Shaping an antibody Fv against ribonuclease VapC

The surface of ribonuclease VapC covered by this antibody Fv was built mostly from helices and loops. It was rich in aspartate and glutamate, with a hydrophobic patch and several arginines alongside. All structures and outcomes here are computed predictions, unverified by experiment.

Target sequence: MRFVDANVFIYVLVGSPREDYETARRILRRIEGGEEAITSTAILQEVIDWLEYNGRRREVGDFLKAVNSYLTLRKASPTWEDMLSALDRMEEADLDYVDALTLQIMAREGVEEIYSNDRDFDRVPGVRRIWR

Starting design: VH: QVQLQQSDAELVKPGASVKISCKASGYIGIRERIHWVKQKPEQGLEWIGYINTKSGKTKYNEKFKGKATLTADKSSSTAYMQLNSLTSEDSAVYFCKMRENEYWGQGTTLTVSS VL: DIVMTQSQKFMSTSLGNRVSVTCKASQNIGRNVAWFQQKPGQSPKTLIYSASNRDSGVPDRFTGSGSGTDFTLTINNVQSEDLAEYFCQQYTPRTQTFGGGTKLEIK

Folding the sequences together gives this model.
Amino acid sequence: MRFVDANVFIYVLVGSPREDYETARRILRRIEGGEEAITSTAILQEVIDWLEYNGRRREVGDFLKAVNSYLTLRKASPTWEDMLSALDRMEEADLDYVDALTLQIMAREGVEEIYSNDRDFDRVPGVRRIWR
Amino acid sequence: QVQLQQSDAELVKPGASVKISCKASGYIGIRERIHWVKQKPEQGLEWIGYINTKSGKTKYNEKFKGKATLTADKSSSTAYMQLNSLTSEDSAVYFCKMRENEYWGQGTTLTVSS
Amino acid sequence: DIVMTQSQKFMSTSLGNRVSVTCKASQNIGRNVAWFQQKPGQSPKTLIYSASNRDSGVPDRFTGSGSGTDFTLTINNVQSEDLAEYFCQQYTPRTQTFGGGTKLEIK
């Protein structure tokens, strides 16, 4: 099972660069086709924030409906303990808070692989980044 | 394609300040770090620090604290580095780079000369 | 600070040969190493990240290996366009530091 980072959704919403769009689209197609995956409500909030910031607020409902249609995509909610534990990960690995929270949720869910175009995850021990 | 476009070369006098820009295009605009690197001819590369363009968080190499100030303008996808109290030792080519090592700007040559 | 040492400042080789550029870290940095190429008057170009992963568009004749403290960039079938300076970089969470560079000359 693999965690799905925000940039997977965002590349599909943007449609460019072509290579990254096509990679992200292949990832989501595998999930639509029944690959089991997990994301978090914090990641989905990041995508919603991106839509609003870029003047695409009207698409928020359609985005959430699309995500809901991925039957094998689990959505984990951060716990209060996850939020506190993420602070240690921020400092230890010099990560942004959302990345640190993602790692904490992945650890809690026993997930070691992440779909992401963010190379910051390559320096995290025990995590394998997948961009294909 | 993601590109990092830096401002033009600068010729400045000792004691002045300069502000170098780095504009990202083709960039999706989420949780990105812009790093700055100094390169002098026939010398190595030195990491100056980074700025997170979303949060405004900065981190500096201790050597450059007080010399460099990193800022960003989210609305224009532009990062800035200000160098203060310039001396001839600040003459170098300065690069911005995005994420750890994925995209490099073209470099900005700074010449500090009387 | 983590010191990155490239013990060979210059290397000479012939077209078609295999060359290895080495880099040693002063402490264990796992796989947090990148390699980049810089030609005169140009910006650096990333070749390898995470010790062994090729950047997009980099020919497969460039390979990276190593972990911990000892890292190697290998260039197979050296081409004339490979005339450049090669740098390693560590990027552990605390700081980033660079090796001193290795200039590759082709005879």

Residues are numbered sequentially along each chain, not by an antibody scheme. At the start, heavy-chain CDR-H1 and CDR-H2 met the target's acidic residues, while CDR-H3 and the light chain lay around target Arg119 and Arg123. Each new design was made from the best design so far and compared with it.

With heavy-chain Y50E introduced, the predicted verdict for binding was impairment. Tyr50, in CDR-H2, had only grazed target Asp94, and the glutamate variant could not be placed reliably on the target. Repulsion between neighboring carboxylates was a plausible cause.

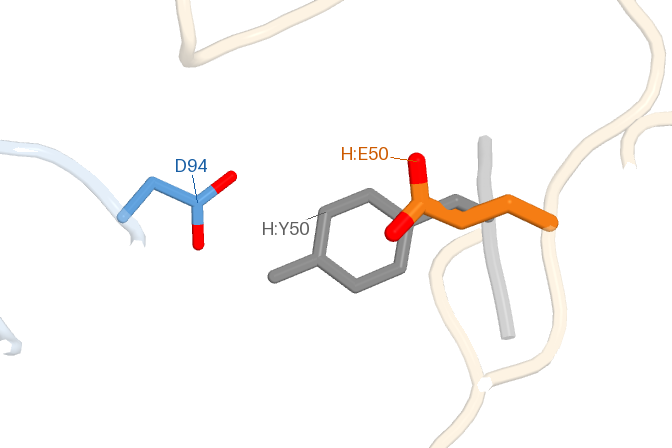
Heavy-chain Y50E beside target Asp94, with the old side chain in gray, the new one in orange and the target in blue. Only one of the repeated predictions is pictured each time, with dashes for its possible hydrogen bonds; the description keeps to bonds found in a majority of the models.

The heavy-chain R31Y variant was one to drop, predicted to bind the target worse. Arg31, in CDR-H1, had formed salt bridges with target Asp5, Glu46 and Asp99 and rested against Val98. With tyrosine, no dependable binding geometry emerged, probably because a neutral ring could not replace a positive charge in this acidic cluster.

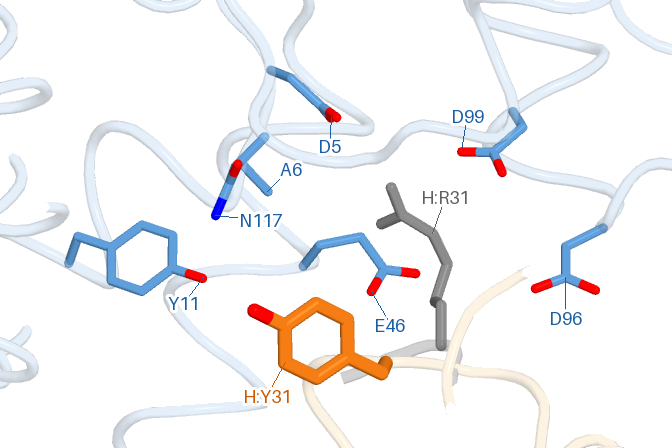
Heavy-chain R31Y, laid onto the earlier design's pose, among target residues including Asp5, Glu46 and Asp99.

Heavy-chain I28S was expected to lower affinity for the target. Ile28, in CDR-H1, had made only glancing contact with target Trp50, yet serine left the Fv's placement uncertain. So faint a contact did not explain the result.

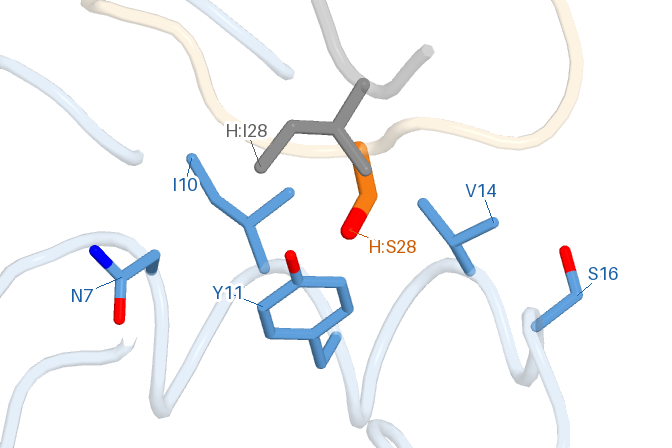
Heavy-chain I28S with target Asn7, Ile10, Tyr11, Val14 and Ser16.

Predicted binding, given light-chain N32V, rose, and this became the best design so far. Both side chains at this CDR-L1 position lay against target Arg123, and valine may have better suited the nonpolar stretch of that arginine. Elsewhere, light-chain Pro93 moved its contact from target Asp94 to Arg123 and light-chain Ser56 gained a hydrogen bond to target Glu19, while heavy-chain Arg99 lost one to the backbone of target Asn117.

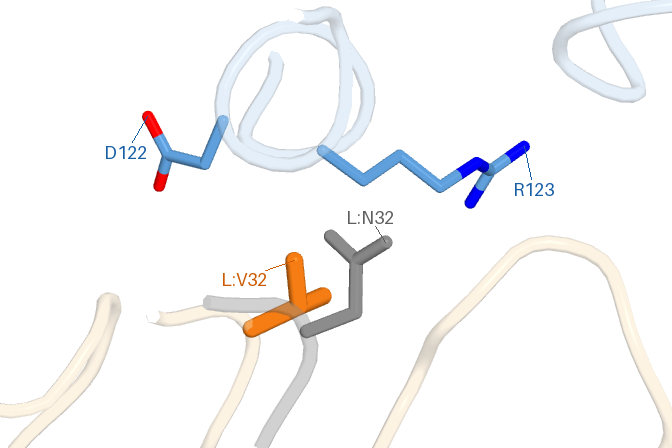
Light-chain N32V beside target Asp122 and Arg123.

When heavy-chain R33K was introduced, the computed verdict was essentially no change, so arginine stayed. By now this CDR-H1 residue formed salt bridges with target Asp94, Asp96 and Asp120. Lysine gave up the Asp96 bridge but kept the others and a hydrogen bond to the Asp94 backbone, which suggested that positive charge mattered more than exact shape.

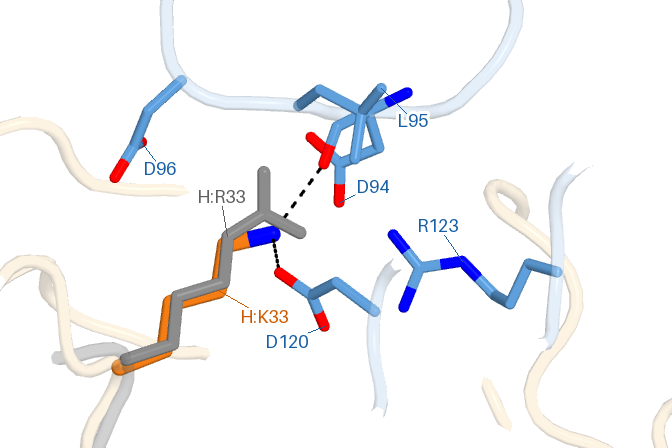
Heavy-chain R33K among target Asp94, Leu95, Asp96, Asp120 and Arg123.

The light-chain Y49D+T92A variant was a keeper, predicted to bind the target better. At framework position 49, aspartate kept tyrosine's contact with target Arg119 and added a salt bridge to Arg129, despite sitting near the like charge of Asp122. Position 92, in CDR-L3, merely brushed target Arg123 before and after. The new bridge may have outweighed the loss of another, between light-chain Asp55 and target Arg119, but neither substitution was tested alone. Both were carried forward.

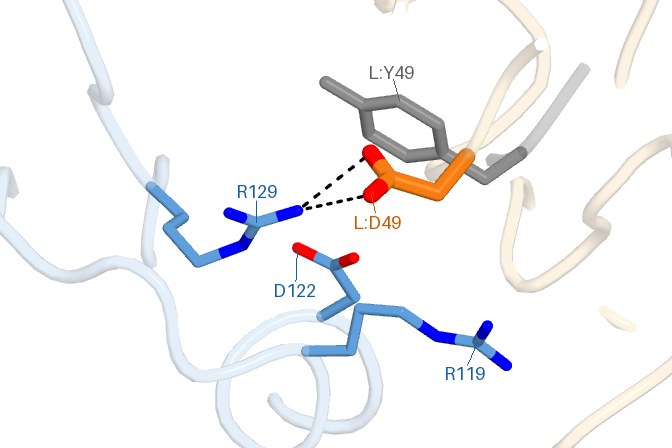
Light-chain Y49D with target Arg119, Asp122 and Arg129.

Heavy-chain G29L+N52R was expected to weaken affinity. Gly29, in CDR-H1, had no stable contact, and leucine only skimmed target Trp50. In CDR-H2, Arg52 replaced asparagine's hydrogen bond to target Asp96 with packing and a salt bridge. However, heavy-chain Arg33 lost its bridge to target Asp94, and heavy-chain Tyr27 came away from target Ile10 and Tyr11. The local gain apparently did not cover these losses.

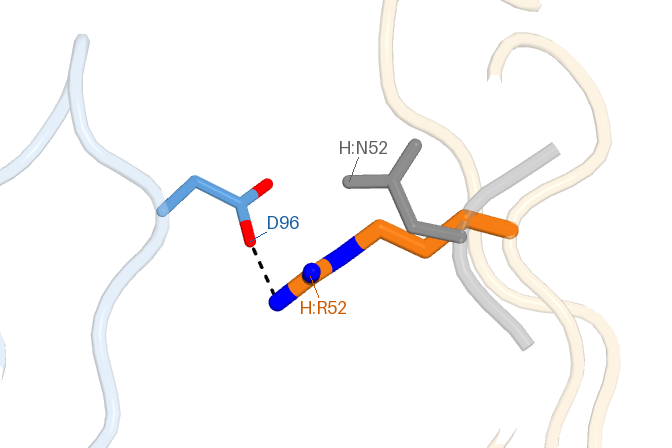
Heavy-chain N52R beside target Asp96.

Modelled binding, given heavy-chain I30P+N52R and light-chain D49Y, dropped sharply. Pro30, in CDR-H1, kept isoleucine's contacts with target Ile10 and Glu46 but not Trp50. Arg52 again paired with target Asp96, while the restored Tyr49 gave up the bridge to target Arg129. The Fv also shifted on the surface, and heavy-chain Arg33 lost its hold on target Asp94. No single substitution could be assigned the blame.

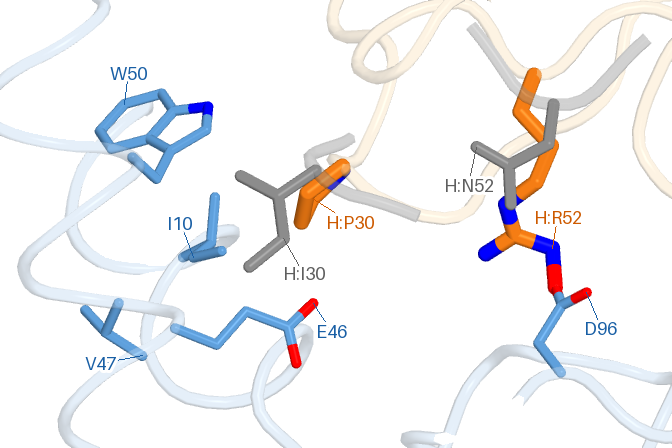
Heavy-chain I30P+N52R with target Ile10, Glu46, Val47, Trp50 and Asp96.

With heavy-chain G29L+I30P and light-chain Q96R introduced, the predicted verdict was improvement, and all three were carried forward. This time Leu29 settled against target Asn7, Ile10 and Tyr11, and Pro30 preserved the contacts with target Ile10, Glu46 and Trp50. In CDR-L3, where glutamine had no lasting contact, Arg96 formed a salt bridge with target Asp94, though close to Arg123. Heavy-chain Tyr27 moved from target Ile10 and Tyr11 to Trp50 and Asn54. Leucine and proline had each appeared in a rejected design, so their value may have depended on each other, on Arg96 or on the absence of Arg52.

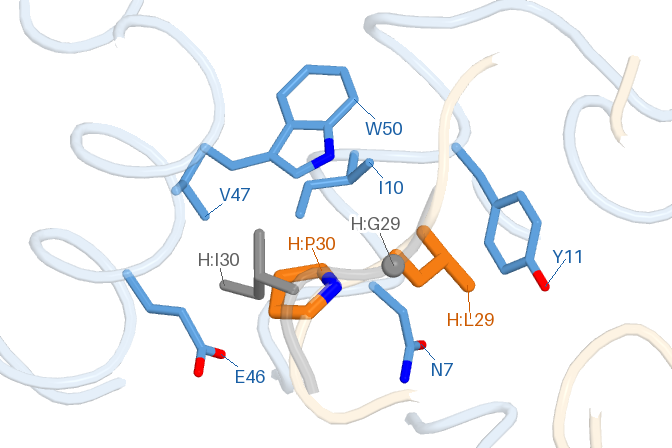
Heavy-chain G29L+I30P with target Asn7, Ile10, Tyr11, Glu46, Val47 and Trp50.

The heavy-chain Y27N variant was set aside, computed to bind worse. Tyr27, in CDR-H1, had lain across target Val14, Trp50 and Asn54, whereas asparagine reached only Val14 and Trp50. Heavy-chain Pro30 also lost touch with target Glu46. A small polar amide probably covered this largely hydrophobic patch less well than an aromatic ring.

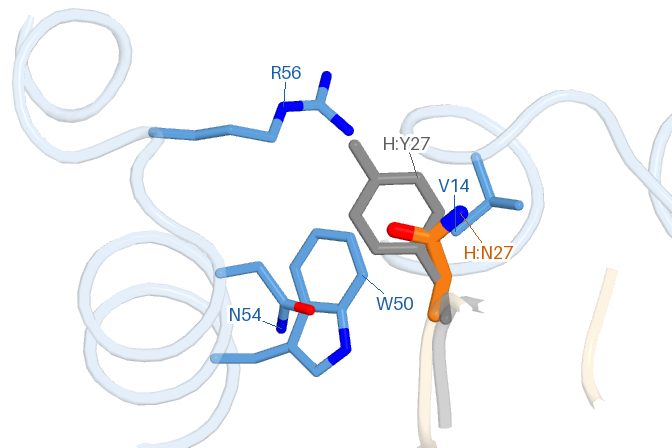
Heavy-chain Y27N with target Val14, Trp50, Asn54 and Arg56.

Heavy-chain L29P+R33W was expected to lower affinity greatly. Proline surrendered leucine's contacts with target Asn7, Ile10 and Tyr11 and scarcely reached Trp50. Tryptophan lost arginine's salt bridges to target Asp94, Asp96 and Asp120, retaining only a faint contact with Asp96. Losing packing and charge pairing together likely explained the size of the fall, although their shares could not be separated.

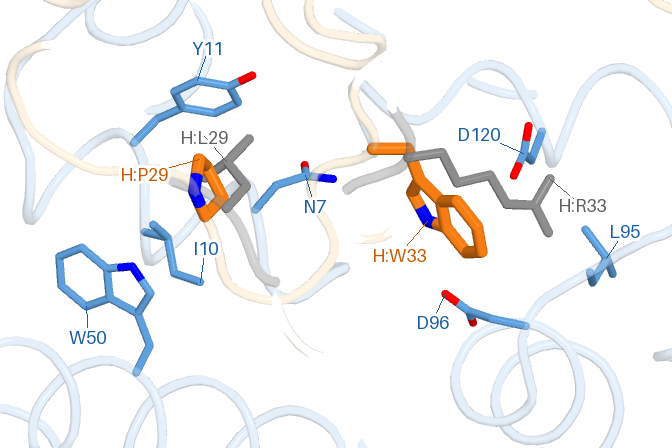
Heavy-chain L29P+R33W with target residues including Ile10, Tyr11, Trp50, Asp96 and Asp120.

Computed binding, given heavy-chain Y50K+E102V, dropped. In the best design so far, Tyr50 leaned on target Asp94 and hydrogen-bonded to it. Lysine formed no bridge there and instead sat near the positive charge of target Arg123. In CDR-H3, valine lost the packing and salt bridge that Glu102 had made with target Arg119. Either change could have contributed.

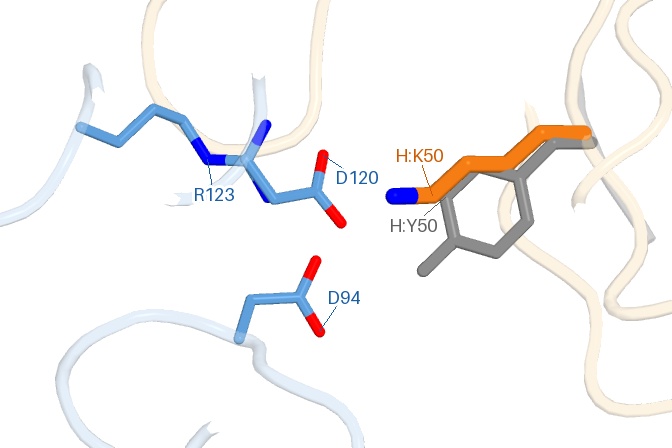
Heavy-chain Y50K with target Asp94, Asp120 and Arg123.

When heavy-chain N52R and light-chain A92Y were introduced, the modelled verdict was impairment. Tyr92, like alanine, hardly met target Arg123. Arg52 once more traded a hydrogen bond for a salt bridge to target Asp96, but heavy-chain Arg33 lost its own bridge to that aspartate. Each design containing Arg52 had cost Arg33 an acidic partner, hinting at competition between the arginines, although N52R was never tested alone.

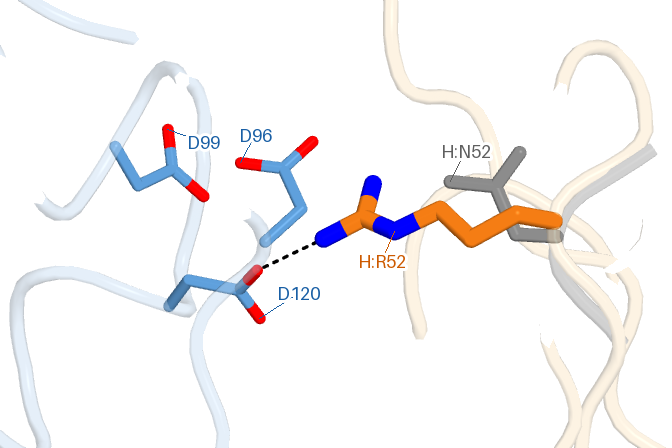
Heavy-chain N52R with target Asp96, Asp99 and Asp120.

The light-chain A34Q variant brought no clear gain or loss in predicted binding and was not kept. Alanine and glutamine at this CDR-L1 position both stayed at the fringe of target Arg119. Changes elsewhere, including a new bridge from light-chain Asp49 to that arginine, apparently balanced out.

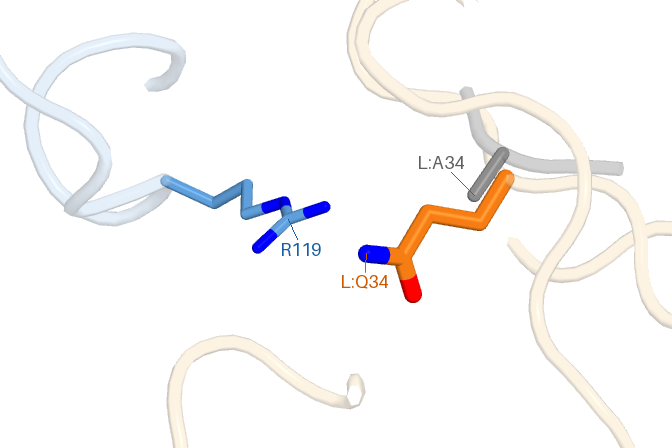
Light-chain A34Q beside target Arg119.

Heavy-chain E100I was expected to raise affinity, and it was carried forward. Glu100, in CDR-H3, had hydrogen-bonded to target Asn7 but held a negative charge near Asp5 and Asp118. Isoleucine gave up that bond, kept the packing against target Asn117 and Asp118, and used its backbone to hydrogen-bond to Arg119 as well as Asn117. Relief of charge repulsion was the likeliest explanation. Heavy-chain Lys57 also gained a salt bridge to target Asp96.

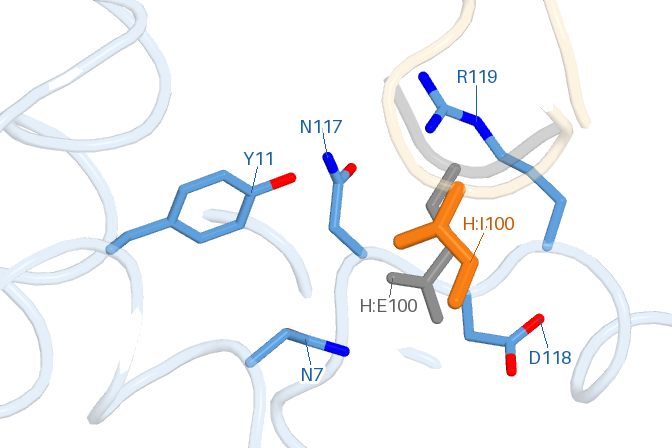
Heavy-chain E100I with target Asn7, Tyr11, Asn117, Asp118 and Arg119.

Predicted binding, given heavy-chain R33K+E102L, stayed about level, and neither substitution was kept. Lys33 held the bridges to target Asp96 and Asp120 but let go of Asp94. Glu102 by then rested on target Arg119 without a salt bridge, and leucine did the same, which may explain why removing the charge was tolerated.

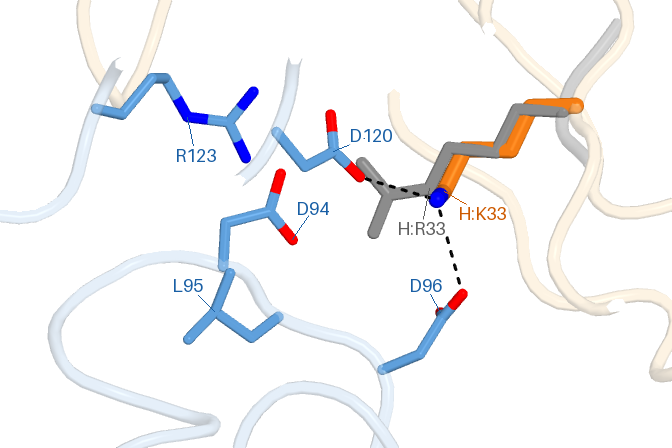
Heavy-chain R33K with target Asp94, Leu95, Asp96, Asp120 and Arg123.

The best design overall combined heavy-chain G29L+I30P+E100I with light-chain N32V+Y49D+T92A+Q96R. It was predicted to bind far better than the starting design, and its interface was modelled with confidence.

Final design: VH: QVQLQQSDAELVKPGASVKISCKASGYILPRERIHWVKQKPEQGLEWIGYINTKSGKTKYNEKFKGKATLTADKSSSTAYMQLNSLTSEDSAVYFCKMRINEYWGQGTTLTVSS VL: DIVMTQSQKFMSTSLGNRVSVTCKASQNIGRVVAWFQQKPGQSPKTLIDSASNRDSGVPDRFTGSGSGTDFTLTINNVQSEDLAEYFCQQYAPRTRTFGGGTKLEIK

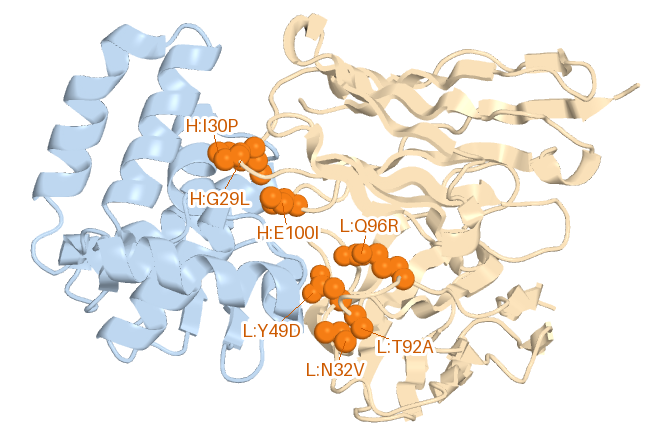
The whole final complex, with the target in pale blue, the binder in pale orange and the side chains that differ from the start as orange spheres.

Against this target, the predictions favored well-placed positive charges on the acidic surface. Heavy-chain Arg31 engaged target Asp5, Glu46 and Asp99, while arginine or lysine at heavy-chain position 33 served the cluster of target Asp94, Asp96 and Asp120. Heavy-chain Lys57 and Lys59 and light-chain Arg96 added salt bridges to that cluster, and heavy-chain Tyr50 and Asn52 supplied neutral hydrogen bonds.

Over target Ile10, Tyr11, Val14 and Trp50, the predictions favored an aromatic and nonpolar run of heavy-chain Tyr27, Ile28, Leu29 and Pro30. They also preferred isoleucine at heavy-chain position 100, beside target Asp118, and valine at light-chain position 32, against target Arg123. The favored designs met target Arg129 with light-chain Asp49 and kept a side chain at heavy-chain position 102 long enough to reach target Arg119, although evidence for both came only from combined substitutions.

The predictions argued against glutamate beside the target's aspartates, aromatic rings in place of the CDR-H1 arginines, and small polar residues at heavy-chain positions 27 and 28. Extra positive charge was no sure gain either, since every design with lysine at heavy-chain position 50 or arginine at 52 was predicted to bind worse, though each carried other substitutions too.